An arginine set in a strand, with a lysine, a tyrosine and a phenylalanine for neighbors, marked out the binding site on a BclA C-terminal domain-containing protein from Clostridium. The binder was a helical miniprotein of 87 residues. All structures and binding changes described here were computational predictions, and none was observed in an experiment.

Target sequence: MSNEMCNECNHCITSREAELSSPQLQNVFAGNPLYLGLAIVGGQGPSIIYDVTGNLFLNRGLYLVSYSTSAVWTTTPYGTNEAIIGLTLNNVLLADSVSQVEIPPQTTDVGPVPFKLNLAKTILVRVTSNYSRLKLVNESNQVMGFVNTVLTLVKLD

Starting binder: MKELEELKKELKEIQKKKEKYKGNKKKINEVADIAERLIGAMLELKVEIQSLPVSSEAGHKKKHEQMDQVNDTFVEALNLLDELKAQ

Predicted structure:
């Protein structure tokens, strides 16, 4: 067999421990994932796979997963009085990962009311299928701004 | 997205005969090539998402759904690659 690397290896960074972050403001529509940039990697093996486009895949195992972000006002913040964020694994919301905060009422009379509110959660995630996709998702019913987003993962087993 | 359909067809043809192709270096390389071309499709989608106006909620939703479809096919390719490499 040649020493030529598998093509996915050339476009993916693999690790056992990772920190992903996006400090800049991002406006995320309801149901869409937040963007996360790779910041720190650690350990050996193909447990955590971060591809060149920002997608995150986990192989089978038990992971400690922690996130933190700040929800902020955006240009059209109508809808519910809550900012909600959660983790999805293969597009299935992990109920224990959900964090939510009340936001100031946003009315059409006054317009947007500024806010900056922290959302954070730490959970254990049992991944039972290799290459499971993990996303941090705006679970609010409306578009939301997010700043200072960090996601940390450690494979425990 | 036309390329995704072509890649899915190529992958399906190999997957139909996966037991026959176990250990076949040529077919393993073909699946690895499909995976790389899927990464190319992901890169194209990332650029398209970055180019969408912030006011285009429907456009963003559509492109993220397309990214999900490409990601699904990529996972199929990676799993097939693992199966072909296994004893």
């Amino acid at each position: 067999m040649s020493n030529e690397m598998c093509n996915e290896c050339n476009h993916c960074i693999t690790s056992r421990e990772a920190e992903l972050s996006s400090p800049q403001l991002q406006n995320v529509f309801a149901g869409n994932p937040l963007y996360l940039g790779l910041a720190i990697v650690g350990g050996q093996g193909p447990s955590i796979i971060y591809d060149v486009t920002g997608n995150l895949f986990l192989n089978r195992g038990l992971y400690l997963v922690s996130y933190s972000t700040s929800a902020v006002w955006t240009t059209t913040p109508y809808g519910t009085n809550e900012a909600i964020i959660g983790l999805t694994l293969n597009n299935v919301l992990l109920a224990d990962s959900v964090s939510q905060v009340e936001i100031p009422p946003q009315t059409t009379d006054v317009g947007p009311v500024p806010f900056k509110l922290n959302l954070a959660k730490t959970i254990l995630v049992r991944v039972t299928s290799n290459y499971s996709r993990l996303k941090l998702v705006n679970e609010s019913n409306q578009v939301m701004g997010f700043v200072n987003t960090v996601l940390t993962l450690v494979k425990l087993d | 997205m036309k390329e995704l359909e072509e890649l899915k067809k190529e992958l399906k043809e190999i997957q139909k005969k996966k037991e026959k192709y176990k250990g076949n270096k040529k077919k393993i390389n073909e699946v690895a090539d499909i995976a790389e071309r899927l990464i190319g499709a992901m890169l194209e989608l990332k650029v398209e998402i970055q180019s969408l106006p912030v006011s285009s909620e429907a456009g963003h939703k559509k492109k993220h759904e397309q990214m999900d479809q490409v990601n699904d096919t990529f996972v199929e390719a990676l799993n097939l690659l693992d199966e072909l490499k296994a004893q």

The binder's third helix lay across the target's strands, meeting Asn55, Phe57, Tyr131, Arg133 and Lys135, and reached the loop carrying Phe29, Asn32 and Pro33. Its second helix touched the target's His11, Val52 and Thr53. Each mutant was compared with the parent sequence, meaning the best design up to that point.

The first mutant had histidine in place of the binder's Asp68, which formed salt bridges with the target's Arg133 and Lys135 and a backbone hydrogen bond to Arg133. Predicted affinity fell sharply, and the mutant had no reliable binding arrangement. Histidine is mostly neutral and would probably have left both positive side chains without their partner.

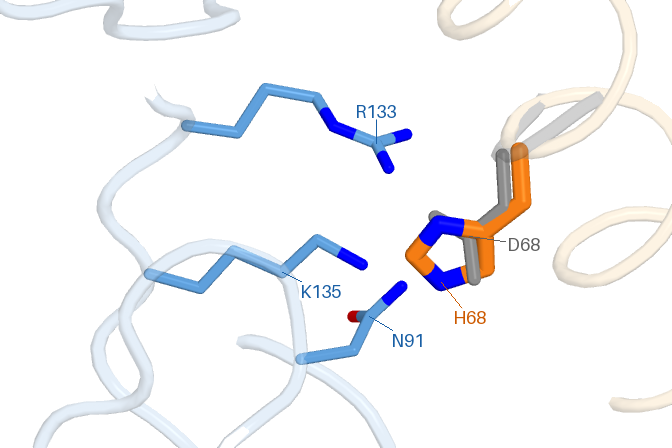
Histidine in place of Asp68, overlaid on the parent's pose, with the old side chain gray, the new one orange and the target's Asn91, Arg133 and Lys135 blue. Throughout, dashed lines are the polar contacts of just the one model drawn; the text counts only contacts that most of the models share.

Isoleucine was tried in place of His60, a third-helix residue resting against the target's Phe29. Predicted affinity was essentially unchanged, and the parent sequence was retained. Isoleucine leaned on the same ring, suggesting that this contact could be made by either an aliphatic or an aromatic side chain.

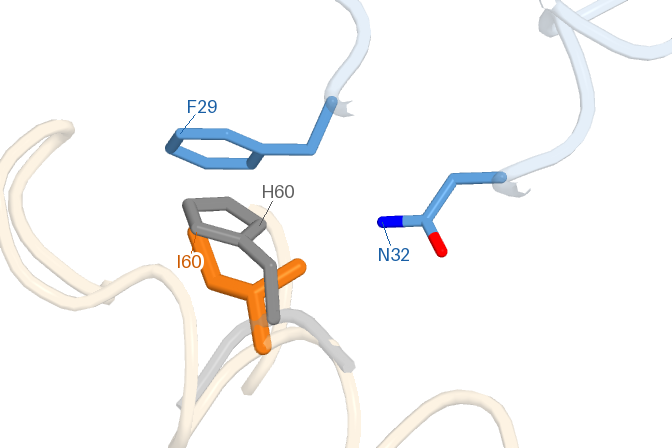
Isoleucine in place of His60, with the target's Phe29 and Asn32.

On the second helix, one mutant combined isoleucine in place of Leu43 with aspartate in place of Gln50. The leucine had touched the target's Val52 and Thr53, while the glutamine had no lasting contact. The pair was computed to be favorable, and this mutant became the parent sequence. Ile43 kept the same partners, and Asp50 likewise stayed clear of the target. Nearby, the binder's Lys46 gained the target's Tyr35, and its Met42 left Thr53. The helix may have settled more comfortably, but the contacts did not show which edit was responsible.

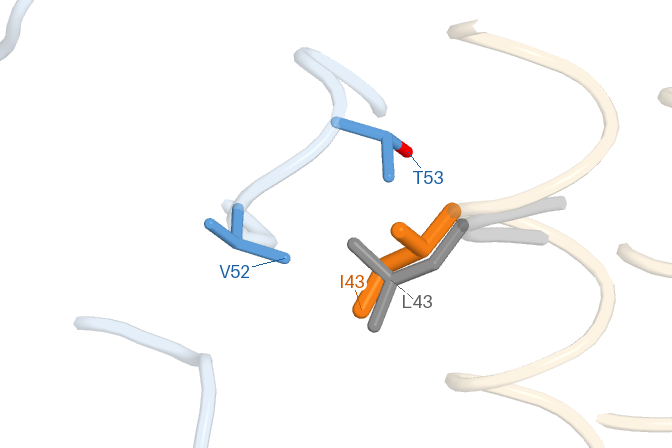
Isoleucine in place of Leu43, with the target's Val52 and Thr53.

Asparagine was then put in place of His64, whose ring lay against the target's loop residues Asn32 and Pro33. This edit was expected to enhance affinity and was carried forward. Asn64 made a hydrogen bond to Asn32, and the binder shifted. Its Ile43 moved from Thr53 to His11, Val47 picked up Thr53, and Lys46 left Tyr35 and Thr53 for a salt bridge with the target's Asp51. A compact amide probably suited the loop better than a ring, although the rearranged second helix could also have contributed.

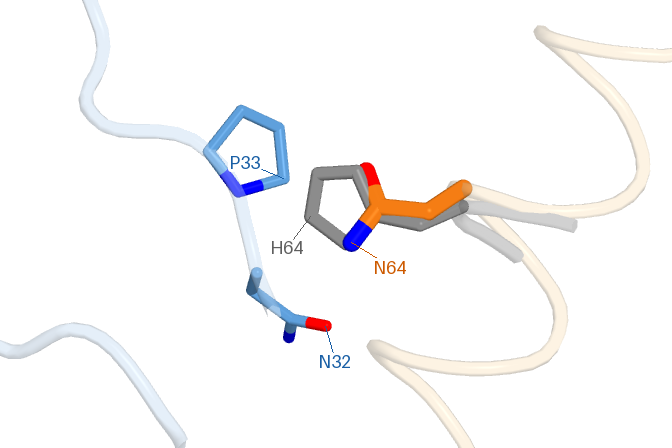
Asparagine in place of His64, with the target's Asn32 and Pro33.

The next mutant carried valine in place of Lys46, the partner of Asp51, and tyrosine in place of Asp82, which lay against the target's Tyr131 and was hydrogen-bonded to it. The combination was computed to be highly unfavorable, and no dependable pose emerged. Valine could not form a salt bridge, and tyrosine put a bulky ring where a short carboxylate had been. Either change might have been enough.

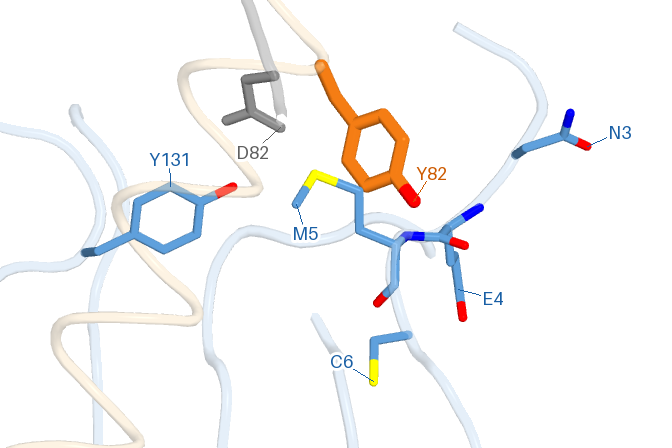
Tyrosine in place of Asp82, overlaid on the parent's pose, with the target's Met5, Cys6 and Tyr131.

Another mutant had glutamate in place of both Lys46 and Asp82, again altering the partners of Asp51 and Tyr131. Predicted affinity fell steeply, and the binder's position became uncertain. The edit at 82 preserved the charge while lengthening the side chain, whereas that at 46 would have set one carboxylate against another. Repulsion from Asp51 was a plausible cause, though it was not isolated.

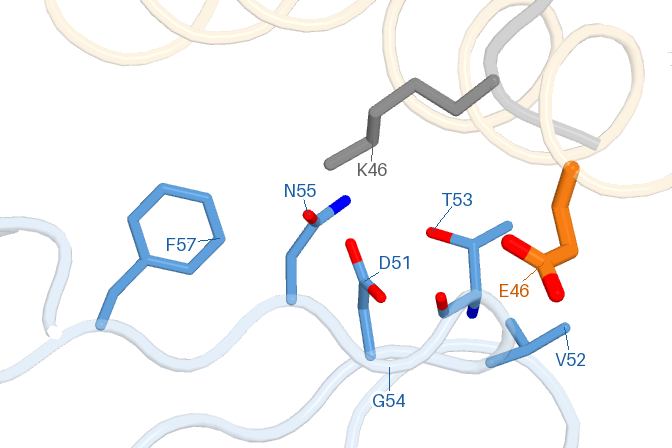
Glutamate in place of Lys46, overlaid on the parent's pose, with the target's Asp51, Thr53 and Asn55.

Aspartate was introduced in place of Asn79, another third-helix residue touching the target's Tyr131. This single edit was expected to reduce affinity greatly, and it left the complex poorly defined. The two side chains are almost identical in shape, which pointed to chemistry as the cause. A charge may have been costly to bury against the aromatic ring, especially one helical turn from the binder's own Asp82.

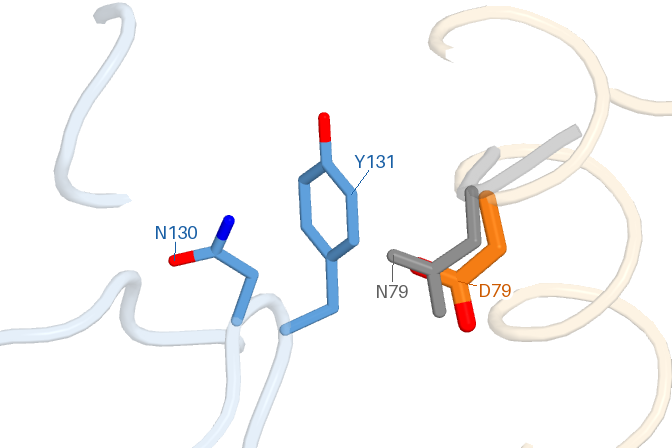
Aspartate in place of Asn79, with the target's Asn130 and Tyr131.

Tyrosine in place of Asn64 was paired with valine in place of Asp82. The old residues had been hydrogen-bonded to the target's Asn32 and Tyr131, respectively. The mutant was computed to be strongly unfavorable and could not be placed on the target with confidence. Tyrosine may have crowded a loop that had preferred asparagine to histidine, and valine had no polar group to offer Tyr131. Their effects could not be separated.

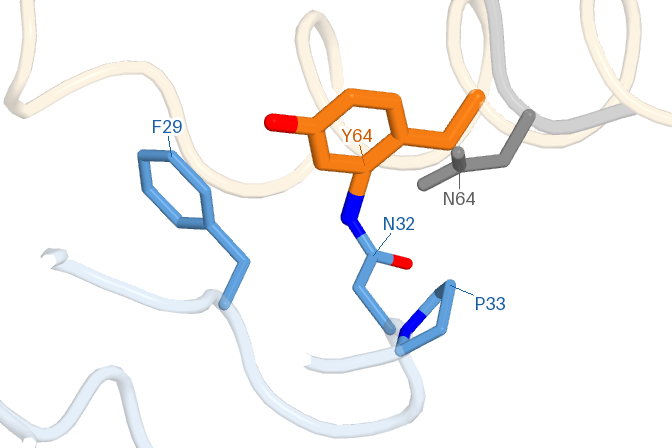
Tyrosine in place of Asn64, with the target's Phe29, Asn32 and Pro33.

Near the beginning of the third helix, a mutant had asparagine in place of Glu57, which touched the target's Phe29, and glutamate in place of Lys61, which had no regular partner on the target. Predicted affinity fell a long way, with no convincing pose remaining. The contacts offered little explanation. The shorter asparagine might have missed Phe29, or the altered charges might have unsettled the helix.

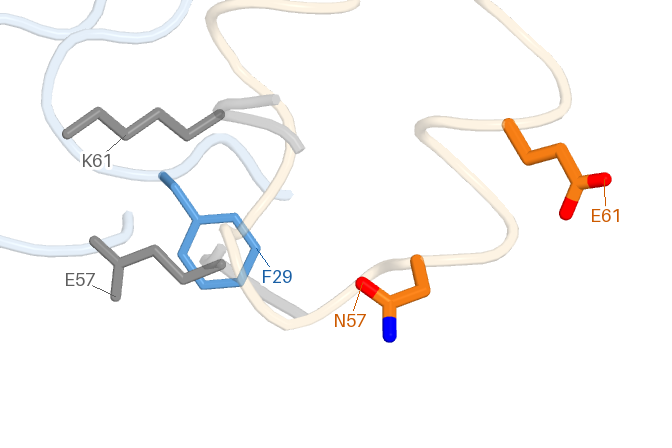
Asparagine in place of Glu57 and glutamate in place of Lys61, overlaid on the parent's pose, with the target's Phe29.

Alanine in place of Lys46 came together with aspartate in place of Asn79, at the contacts with the target's Asp51 and Tyr131. The pair was expected to reduce affinity severely, and the binding mode was unresolved. Since Asp79 alone had done comparable harm, this mutant said little about the lysine.

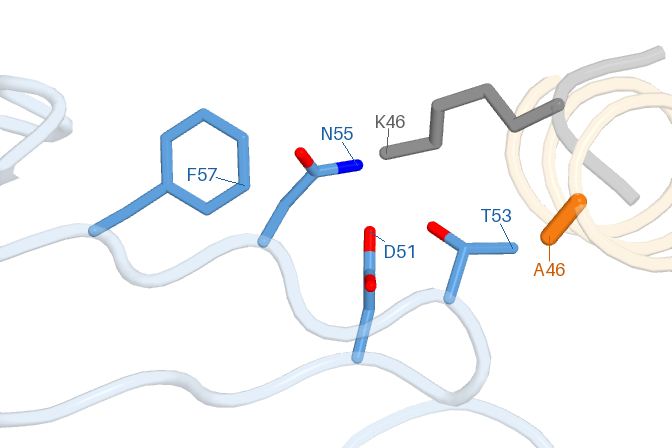
Alanine in place of Lys46, overlaid on the parent's pose, with the target's Asp51, Thr53, Asn55 and Phe57.

A further mutant had serine in place of Lys46 and alanine in place of Val75. The lysine had paired with Asp51, and the valine had nestled against the target's Phe57 and Tyr131. Together the edits were computed to be very unfavorable, and no trustworthy complex resulted. Besides losing the salt bridge, the binder may have been left with a gap beside the aromatic rings that alanine was too small to fill.

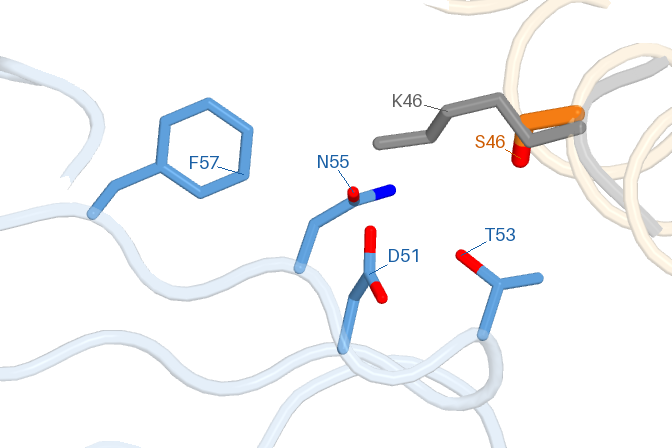
Serine in place of Lys46, overlaid on the parent's pose, with the target's Asp51, Thr53, Asn55 and Phe57.

In the middle of the third helix, valine was put in place of Asn71, which made a hydrogen bond to the target's Asn55 and touched Phe57. Predicted affinity fell markedly. Val71 lay against Phe57 and Arg133, but the hydrogen bond was gone and the binder had shifted. Its Lys46 traded Asp51 for Thr53 and Gly54, Ile43 moved from His11 to Val52, and Val47 lost Thr53. The amide had probably held the helices in register, something nonpolar packing did not replace.

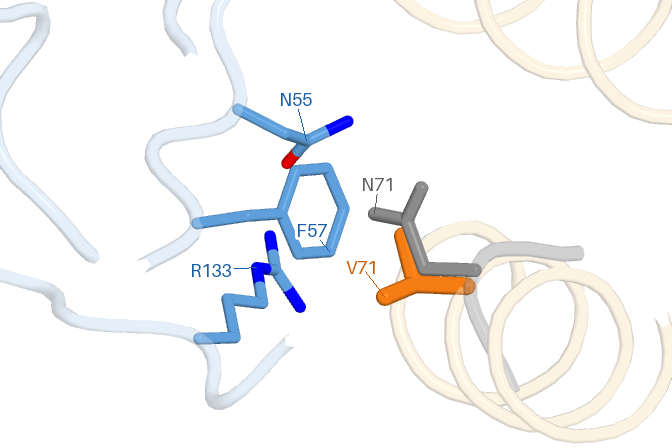
Valine in place of Asn71, with the target's Asn55, Phe57 and Arg133.

Lysine in place of Asp33, a second-helix residue with no persistent target contact, was combined with alanine in place of Lys46, the partner of Asp51. This mutant was expected to reduce affinity substantially. Lys33 found no partner either, Ala46 only grazed Thr53, and the binder's Met67 lost touch with Asn55. The missing salt bridge was the most direct explanation, although an indirect effect of reversing the charge at 33 could not be excluded.

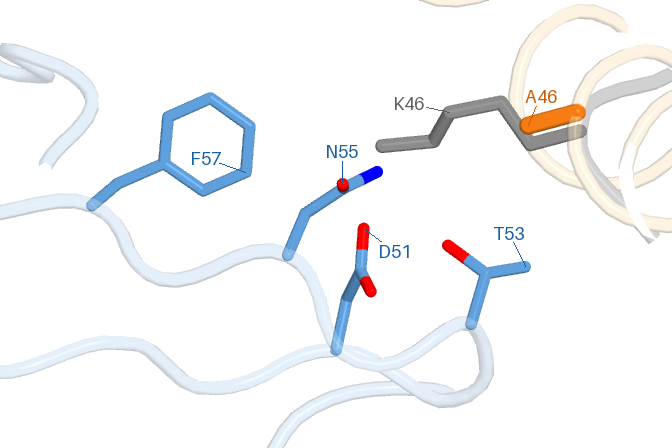
Alanine in place of Lys46, with the target's Asp51, Thr53, Asn55 and Phe57.

Histidine in place of Lys46 was accompanied by isoleucine in place of Leu78. Here the lysine had bridged to Asp51 and the leucine had touched the target's Met5 and Tyr131. Predicted affinity fell heavily, and the binder had no well-defined placement. Histidine lacks the reach and dependable charge of lysine, while isoleucine branches close to the backbone and may have fitted Tyr131 less well. Neither could be singled out.

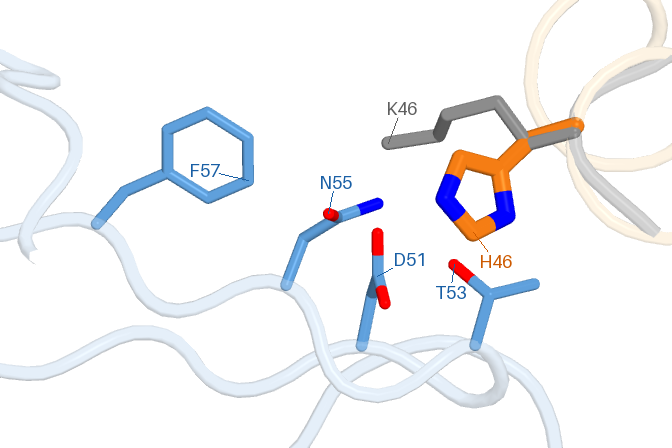
Histidine in place of Lys46, overlaid on the parent's pose, with the target's Asp51, Thr53, Asn55 and Phe57.

Toward the end of the third helix, methionine was put in place of both Leu78 and Leu81. Each leucine had touched the target's Met5, and Leu78 had also reached Tyr131. The pair was computed to be favorable, and both edits entered the parent sequence. Met78 stayed against Tyr131 and Met81 lay against Glu8, with neither keeping Met5. Flexible, unbranched side chains may have adapted better to this junction of strand and loop, though the gain belonged to the pair.

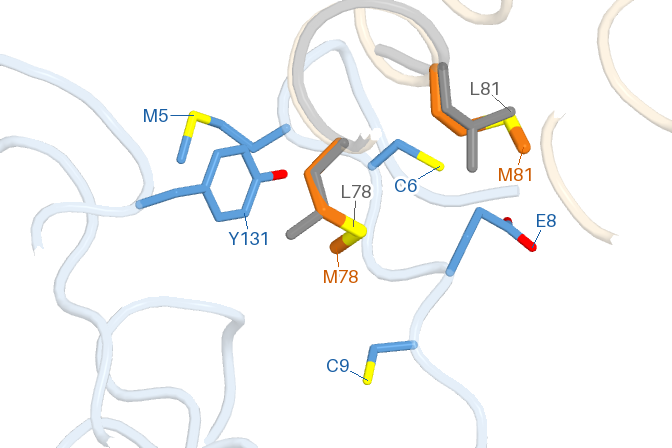
Methionine in place of Leu78 and Leu81, with the target's Met5, Glu8 and Tyr131.

Serine was tried in place of Asp68, which still formed its salt bridges with the target's Arg133 and Lys135. Predicted affinity fell drastically, and no credible pose was found. Small, neutral serine thus fared like the larger histidine, suggesting that the missing negative charge mattered more than size.

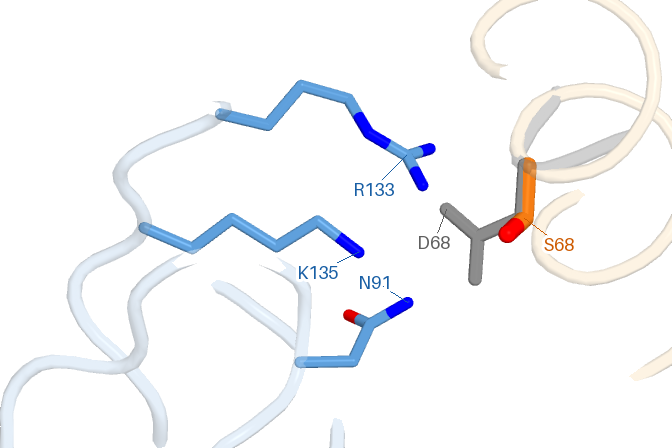
Serine in place of Asp68, overlaid on the parent's pose, with the target's Asn91, Arg133 and Lys135.

Another mutant had isoleucine in place of Glu36, which sat near the like-charged Glu8 of the target, and alanine in place of Asn71, which met Asn55 and Phe57. The edits were computed to be highly unfavorable. Ile36 merely brushed Glu8, and Ala71 touched Phe57 and Arg133 without a hydrogen bond. The binder shifted, Lys46 exchanged Asp51 for Tyr35, and the target's Thr53 met Ile43 instead of Val47 and Asp50. The resemblance to the Val71 mutant suggested that losing the amide outweighed any relief of charge repulsion.

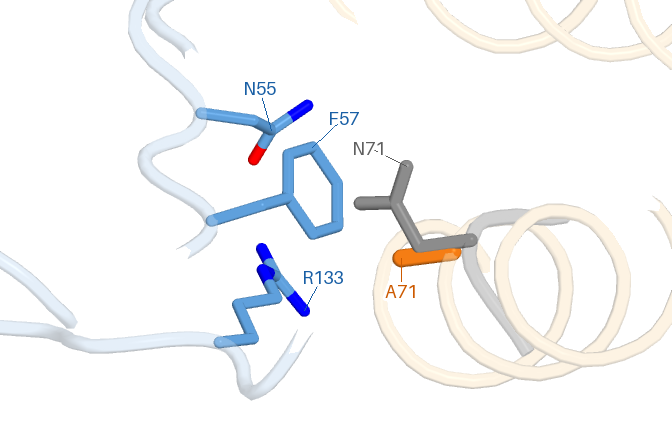
Alanine in place of Asn71, with the target's Asn55, Phe57 and Arg133.

Phenylalanine in place of Lys46 was joined by glutamate in place of Asp50. The lysine had paired with Asp51, and the aspartate had by then come to rest on the target's Thr53. The mutant was expected to reduce affinity greatly, and its pose was indeterminate. An aromatic ring could not supply the positive charge, and the longer glutamate may have disturbed the fit at Thr53.

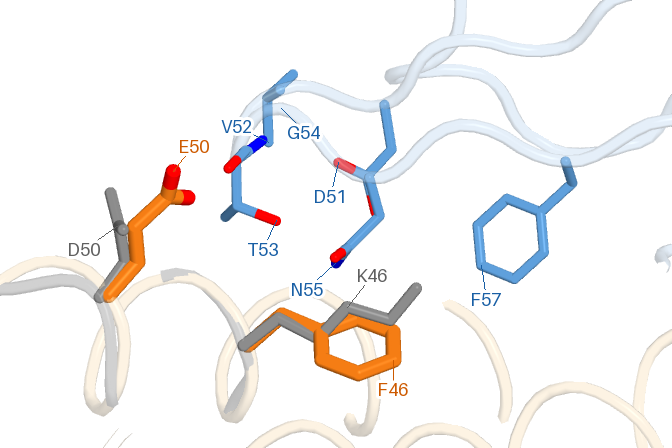
Phenylalanine in place of Lys46 and glutamate in place of Asp50, overlaid on the parent's pose, with the target's Asp51, Val52 and Thr53.

The best design overall was the parent sequence carrying Ile43, Asp50, Asn64, Met78 and Met81. Its interface was modelled with confidence, and its predicted affinity was far above that of the starting binder.

Final binder: MKELEELKKELKEIQKKKEKYKGNKKKINEVADIAERLIGAMIELKVEIDSLPVSSEAGHKKKNEQMDQVNDTFVEAMNLMDELKAQ

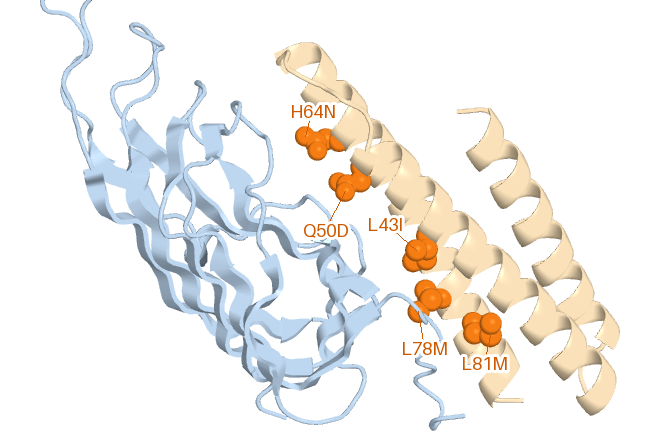
The final complex, with the target pale blue, the binder pale orange and the side chains that differ from the start as orange spheres.

The predictions favored a binder with well-matched polar partners: aspartate at 68 for the target's Arg133 and Lys135, asparagine at 71 for Asn55, and asparagine at 64 for Asn32. Lysine at 46, facing Asp51, and aspartate at 82, facing Tyr131, also appeared worth keeping, although neither was edited alone. Around these, the favored design set Phe74 and Val75 against the target's Phe57, and Val75, Met78 and a neutral Asn79 against Tyr131, with Met81 at Glu8 and Ile43 at His11. Position 60 accepted either histidine or isoleucine beside Phe29. The changes the predictions argued against most clearly were removing the negative charge at 68, adding one at 79, and exchanging the amide at 71 for a nonpolar side chain.